Mutations in a minibinder against a bacterial sirtuin-type protein

The target was a bacterial deacetylase sirtuin-type domain-containing protein.

Target sequence: MILNAQLNQLRGLIDESDAILVGAGAGMSIPAGIDLDDREAFKKNYPAMTQYGFEYGYQLLGYPYQDDKLRWGYLSASLMDSARLGRDETYQNLKTVLADKNHFIMTTNVDRLFYKNGFDGDKIYTPQGDSFLFQCKTPCSQDVWDALPLLEEMEQHINPETQMLTDDKYVPTCPHCGGEVYMNVRSGPFYISKHYEPQHERLNQWLTDIAGKKLLLLEIGVGFNTPGVIRAPFEHLATQIPNCTLVRINPKDAHGPEGTLSVQQGIKETLSSLVSA

Starting minibinder sequence: DDEVEKLLNKMIANLFMLMIKKNLDEENGGEDSDEFKKEVKKFEKLVKKYNKASKDDKDELFEKLLKFYKKYILK

Co-folded model of the target and the binder:
Amino acid sequence: MILNAQLNQLRGLIDESDAILVGAGAGMSIPAGIDLDDREAFKKNYPAMTQYGFEYGYQLLGYPYQDDKLRWGYLSASLMDSARLGRDETYQNLKTVLADKNHFIMTTNVDRLFYKNGFDGDKIYTPQGDSFLFQCKTPCSQDVWDALPLLEEMEQHINPETQMLTDDKYVPTCPHCGGEVYMNVRSGPFYISKHYEPQHERLNQWLTDIAGKKLLLLEIGVGFNTPGVIRAPFEHLATQIPNCTLVRINPKDAHGPEGTLSVQQGIKETLSSLVSA
Amino acid sequence: DDEVEKLLNKMIANLFMLMIKKNLDEENGGEDSDEFKKEVKKFEKLVKKYNKASKDDKDELFEKLLKFYKKYILK
């Protein structure tokens, strides 16, 4: 009953809009199988990590590994599990909802799932990076390179009893300087961002092109880990532009400024319901 | 004045993009954005005054918005 009234209101906002800017966070990827809070999945998929006291994926973000064979033994396995994800019903339902609308995607996710689900790459902005690109950690250059063939190789050389690479020779090194490498994901001053500048400029141009039109901000599954990237800027737009409306779909943190449509419901269920009518 | 409202929306959109850039720079270990955030709040208050103003007062408030935006926001 409450969800039905909100669904009708949300459908109205979508239908009336001239343009939709999607802001997507980790909650968009949880139904697809990327849930770093899921302790049961972690223990099932990476049981050897539990002997070191780890219980879930978020503990390993930024963890100060003492042995790079463990770092890359875990990272290659977990990133390859993510890389094998493809078509996802929740992403496809969002694509269907947006099919006849001028839209742009902004996401803090680094998993490529918008690309893998057939969203237009020229209309995607990924300010936090891409887990499937490597960079030099120094960095010694501004180069980024495809991580997938390297991750595939590493995954074939994991000791399942320890989760460690079987030999130091499988630890990736920078092809330019031989130094340490990392995923091209925002985590400090060494982050290489130049190649994302065209995405930023395309979003800016898109917002300029639609100035004066009815804009819907569709924020989906964005938490408070990095609130300055989507949550706060979306509130700025919604409170400052008279023909701009914010919708937040979030099972936990759906509240926003006056005039926000706060859909405190499951993301998979909400998007499925939008396409079923 | 549809052209003036369009320009105001463009200034707000450009500020949105700048907010994102400033916050990402801060995440990279750059300078905090406390002064920028204060200036953004001043701009937002001026936009609210503009939106509530009579037609006679809107022209003056828009000129203040534009000057403030150019001086403190756009560089």

All structures and effects on binding described here were computed, and none was measured.

The first mutant carried p.Leu24Tyr, in helix 1 of the binder. Leu24 had rested against the target's loop residues Pro127 and Arg186 and the helical Val229. This mutant was far less likely to bind, by the model, and the starting design remained the running best. No reliable bound arrangement emerged, so the tyrosine's contacts could not be assigned. A rigid ring with a polar hydroxyl may have been too large for the space that leucine filled.

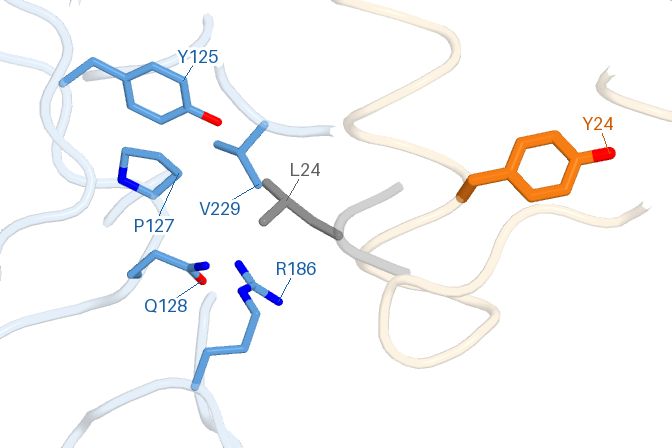
p.Leu24Tyr, laid onto the earlier design's pose near the target's Pro127, Arg186 and Val229, with the old side chain gray, the new one orange and target residues blue. In every panel, a dashed line is a polar contact in that particular model; only those that persist from model to model count as bonds in the text.

Nearer the start of helix 1, p.Lys6Leu replaced a lysine that only grazed the target's Ala211 and Gly212. The mutation was predicted to be tolerated, without a gain, and was not kept. Leu6 settled against Ala211, while the binder's Glu27 lost its contacts with the target's Gln128 and Arg186. A small nonpolar contact at the rim was probably worth little, or was offset by those losses.

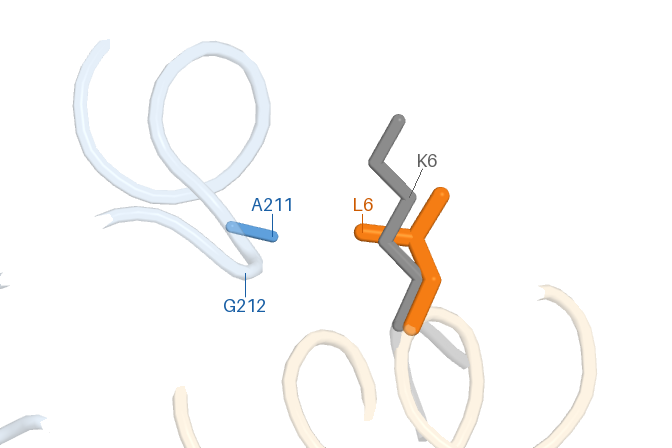
p.Lys6Leu beside the target's Ala211 and Gly212.

The mutation p.Phe16His changed a helix 1 residue that sat among the target's Leu21, Leu207, Pro233, Phe234 and Leu237. The result was a much poorer predicted binder, which was discarded. The model could not place it on the target with confidence. Histidine is also aromatic, but it is smaller and its ring nitrogens need hydrogen-bond partners, which this hydrophobic pocket was unlikely to supply.

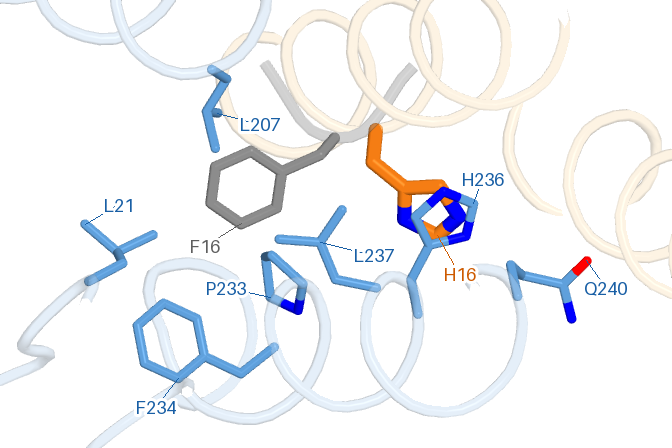
p.Phe16His, superimposed on the earlier design's pose among the target's Leu21, Leu207, Pro233, Phe234 and Leu237.

Next door, p.Leu15Lys altered a binder leucine that lay against the target's His236. It was predicted to be severely damaging and was dropped. Again there was no trustworthy complex to inspect. Leucine's branched, nonpolar end may have fitted against the histidine ring in a way that a long, flexible, charged side chain could not.

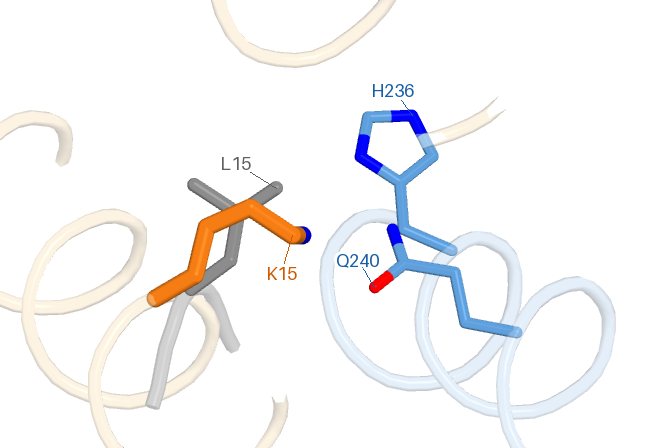
p.Leu15Lys near the target's His236 and Gln240.

With p.Asn9Asp, the change fell on a helix 1 asparagine in faint contact with the target's Ala211, Gly212, Ile241, Pro242 and Asn243. The modelled interface improved, and this mutant became the running best. Asp9 packed against Ala211 and formed a hydrogen bond to the backbone of Gly212, although the binder's Met17 lost touch with the target's Leu207. A carboxylate is a strong acceptor for a backbone NH, so it plausibly turned a loose approach to this loop into a defined anchor.

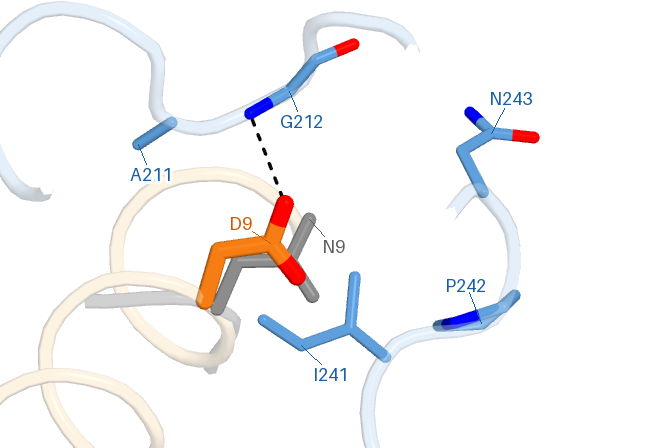
p.Asn9Asp with the target's Ala211, Gly212, Ile241, Pro242 and Asn243.

Position 15 of the binder was varied again in p.Leu15Phe, replacing the leucine that met the target's His236. The modelled interface deteriorated sharply, so the leucine stayed. Phe15 made no lasting contact with the target. Packing was also lost between the binder's Ile12, Phe16 and Glu27 and the target's His236, Leu21 and Arg186, respectively. Since both lysine and phenylalanine fared badly, the position seemed to depend on leucine's size and shape, and hydrophobicity alone was not enough.

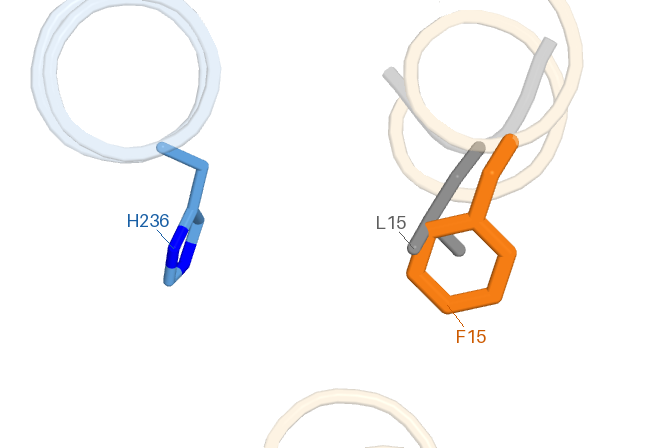
p.Leu15Phe next to the target's His236.

In helix 3 of the binder, p.Leu65Ile exchanged a residue with no persistent target contact for its isomer. This gave a better predicted binder, which took over as the running best and retained Asp9. Ile65 also stayed clear of the target, but the binder's Asp9 now packed against the target's Ile241. An adjustment in how the binder's helices fitted together was possible, though the contacts did not establish a cause.

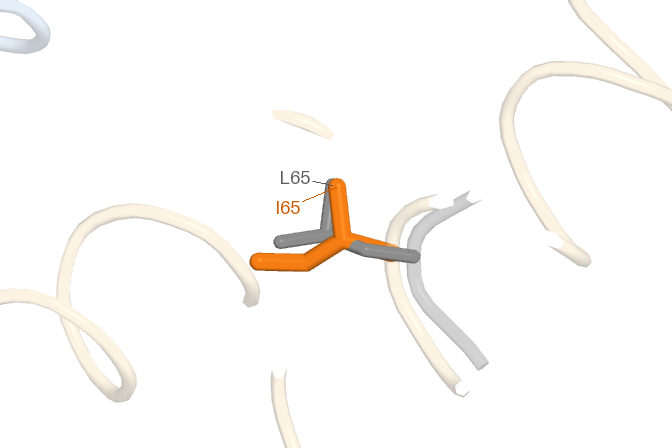
p.Leu65Ile, with no target residue close enough to be drawn.

The mutation p.Glu44Gln removed a negative charge from helix 2, where the binder's Glu44 had hydrogen-bonded to the target's His236 and packed against both His236 and Gln240. By the model, the mutant was more likely to bind, and Gln44 joined Asp9 and Ile65 in the running best. Gln44 kept the bond to His236 and the packing on Gln240, and its backbone gained a hydrogen bond to Gln240. Elsewhere, the binder's Asn23 lost its bond to the target's Gly228 backbone, and Leu24 left the target's Val229. A neutral amide probably preserved the polar pairing while being easier to bury than a carboxylate.

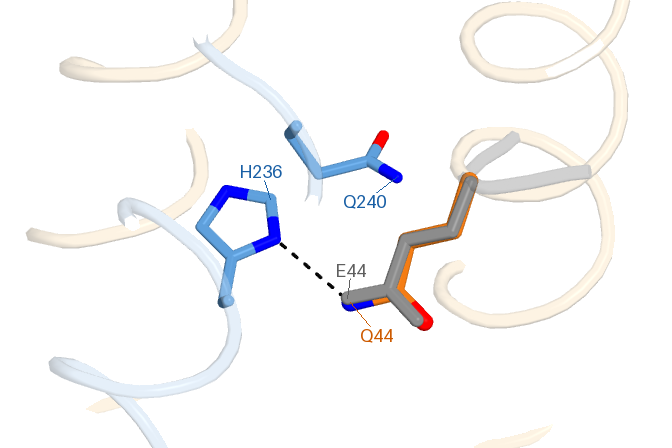
p.Glu44Gln against the target's His236 and Gln240.

Back in helix 1, p.Asn14Asp added a charge where the binder only brushed the target's Asn204. The mutant was about as likely to bind as the running best, by the model, and was set aside. Asp14 was just as marginal a neighbour of Asn204. Unlike at position 9, the same substitution found no hydrogen-bond partner on the target, which probably explained its lack of effect.

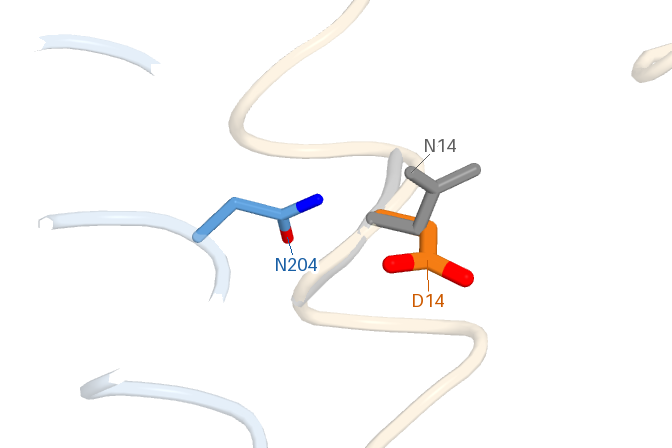
p.Asn14Asp near the target's Asn204.

Then p.Gln44Lys put a positive charge in place of the binder glutamine that was hydrogen-bonded to the target's His236 and Gln240. It was predicted to be highly damaging, and Gln44 was retained. Lys44 still lay against both residues but bonded to neither. The binder's Asn51 also lost a bond to the Gln240 backbone, and Asp9 slipped off the target's Ile241. New hydrogen bonds from the binder's Met17 and Asn23 to the target's His200 and Gly228 evidently did not compensate. Glutamate and glutamine can both accept a hydrogen bond from histidine, whereas charged lysine can only donate, which may explain why it fared worst.

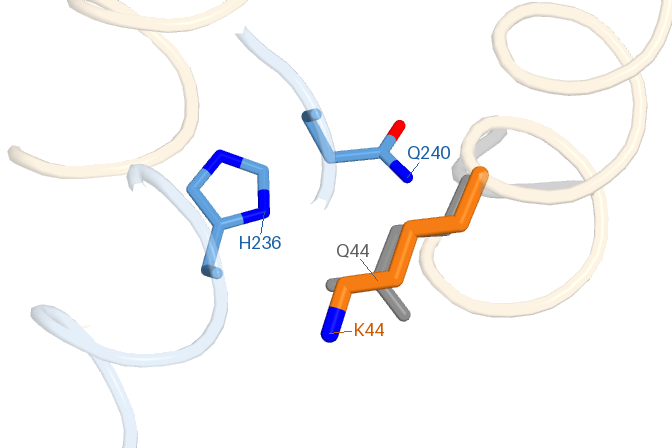
p.Gln44Lys beside the target's His236 and Gln240.

The mutation p.Asp9Glu lengthened the binder side chain that bonded to the target's Gly212 backbone and rested on Ala211 and Ile241. It was predicted to be tolerated but no better, so Asp9 stayed. Glu9 gave up Ala211 while keeping Ile241 and the bond to Gly212. This suggested that a carboxylate reaching the loop backbone mattered more than its exact length.

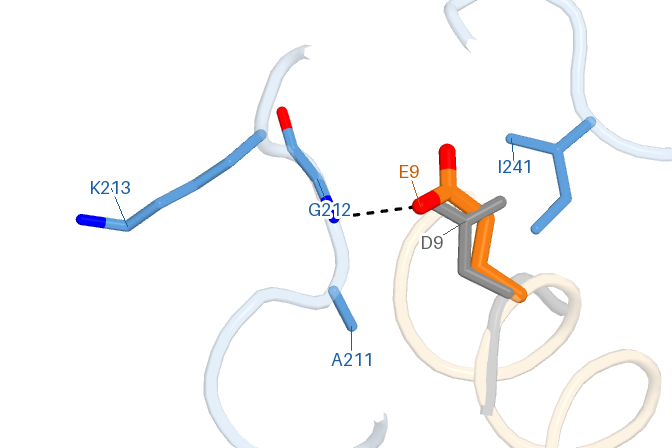
p.Asp9Glu with the target's Ala211, Gly212, Lys213 and Ile241.

Toward the far end of helix 1, p.Glu27Asp shortened a side chain that hydrogen-bonded to the target's Gln128 and leaned on Arg186. The modelled interface neither improved nor deteriorated appreciably, and the mutation was not adopted. Asp27 lost both contacts and merely skimmed the target's Thr226. The glutamate's interactions apparently contributed little, as is common for polar contacts exposed to water.

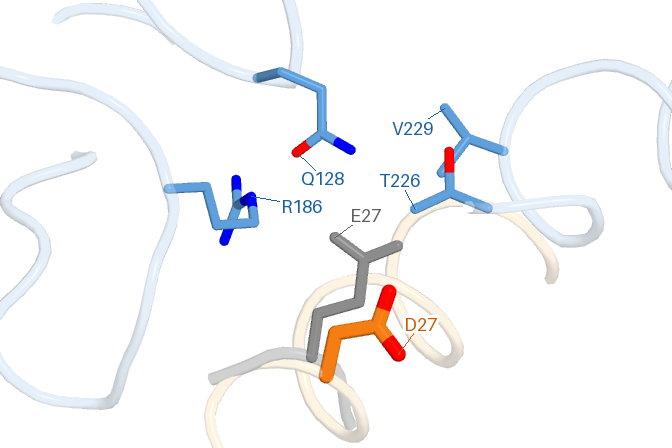
p.Glu27Asp among the target's Gln128, Arg186, Thr226 and Val229.

In p.Glu27Tyr, an aromatic ring replaced that same binder glutamate, the partner of the target's Gln128 and Arg186. This was an equivalent predicted binder, and the running best stood. Tyr27 lay instead along the target's Thr226, Gly228 and Val229, and both it and the binder's Asn23 bonded to the Gly228 backbone. With three quite different side chains faring alike, position 27 appeared permissive, and added contacts there brought no clear benefit.

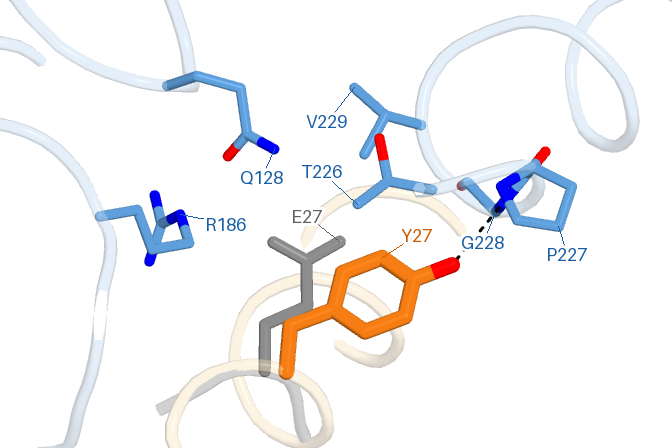
p.Glu27Tyr near the target's Gln128, Arg186, Thr226, Gly228 and Val229.

The adjacent mutation p.Asn28Gln extended a binder amide that hydrogen-bonded to the target's Arg186 and touched Gly188. The change was predicted to be neutral and was not carried forward. Gln28 kept both interactions and added packing against Arg186 and the target's Tyr191. The binder's Leu24 regained the target's Val229, while Glu27 lost Arg186. Either amide could pair with the arginine, and the extra reach seemed to add little.

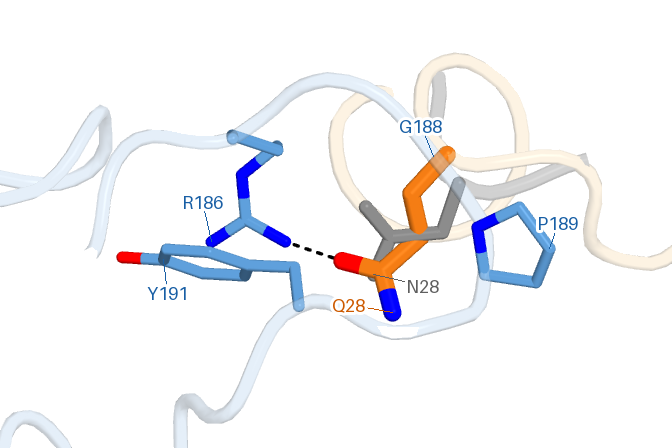
p.Asn28Gln with the target's Arg186, Gly188, Pro189 and Tyr191.

In helix 2, p.Phe43Tyr added a hydroxyl to a binder ring that scarcely reached the target's Gln240. The mutant was a far poorer predicted binder and was rejected. Tyr43 remained just as remote from Gln240. The binder's Asp9 lost the target's Ile241, while Met17, Asn23 and Leu24 gained contacts with the target's His200, Gly228 and Val229, respectively. These shifts did not account for so large a drop. The hydroxyl may have disturbed packing within the binder itself.

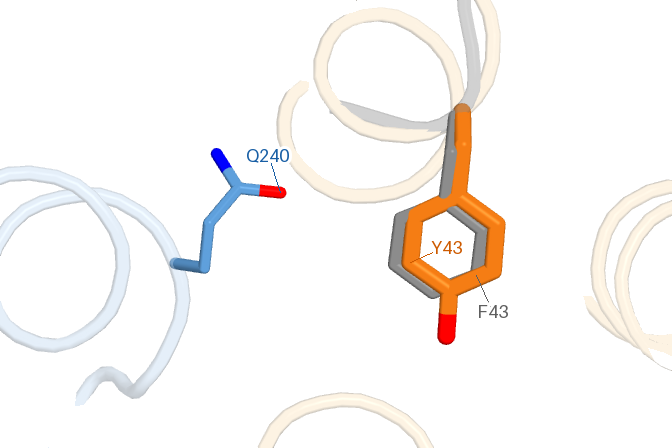
p.Phe43Tyr near the target's Gln240.

The best design overall combined p.Asn9Asp, p.Glu44Gln and p.Leu65Ile. It was far more likely to bind than the starting design, by the model, and its interface was predicted with confidence.

Final minibinder sequence: DDEVEKLLDKMIANLFMLMIKKNLDEENGGEDSDEFKKEVKKFQKLVKKYNKASKDDKDELFEKILKFYKKYILK

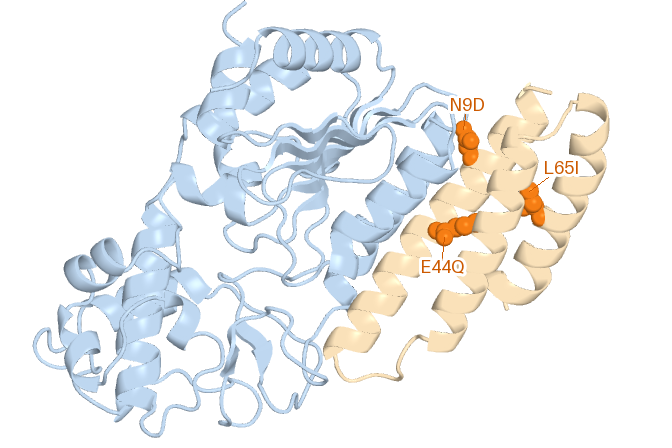
The whole final complex, with the target pale blue, the binder pale orange and the side chains at positions 9, 44 and 65 as orange spheres.

Against this target, the predictions favored a closely fitting nonpolar face on binder helix 1: Phe16 in the pocket around the target's Phe234, Leu15 against His236, and Leu24 against Pro127 and Arg186. The binder's Ile12, Met17 and Ile20 extended that face but were never varied. Around it, the model preferred a carboxylate at binder position 9 for the target's Gly212 backbone, and a neutral glutamine at 44 for His236 and Gln240. Binder positions 6, 14, 27 and 28 accepted the substitutions tried without gaining from them, while Ile65 and Phe43 were favored despite little or no target contact. The predictions argued against a polar ring at 16, lysine at 15 or 44, aromatic replacements for the leucines at 15 and 24, and a hydroxyl on the ring at 43.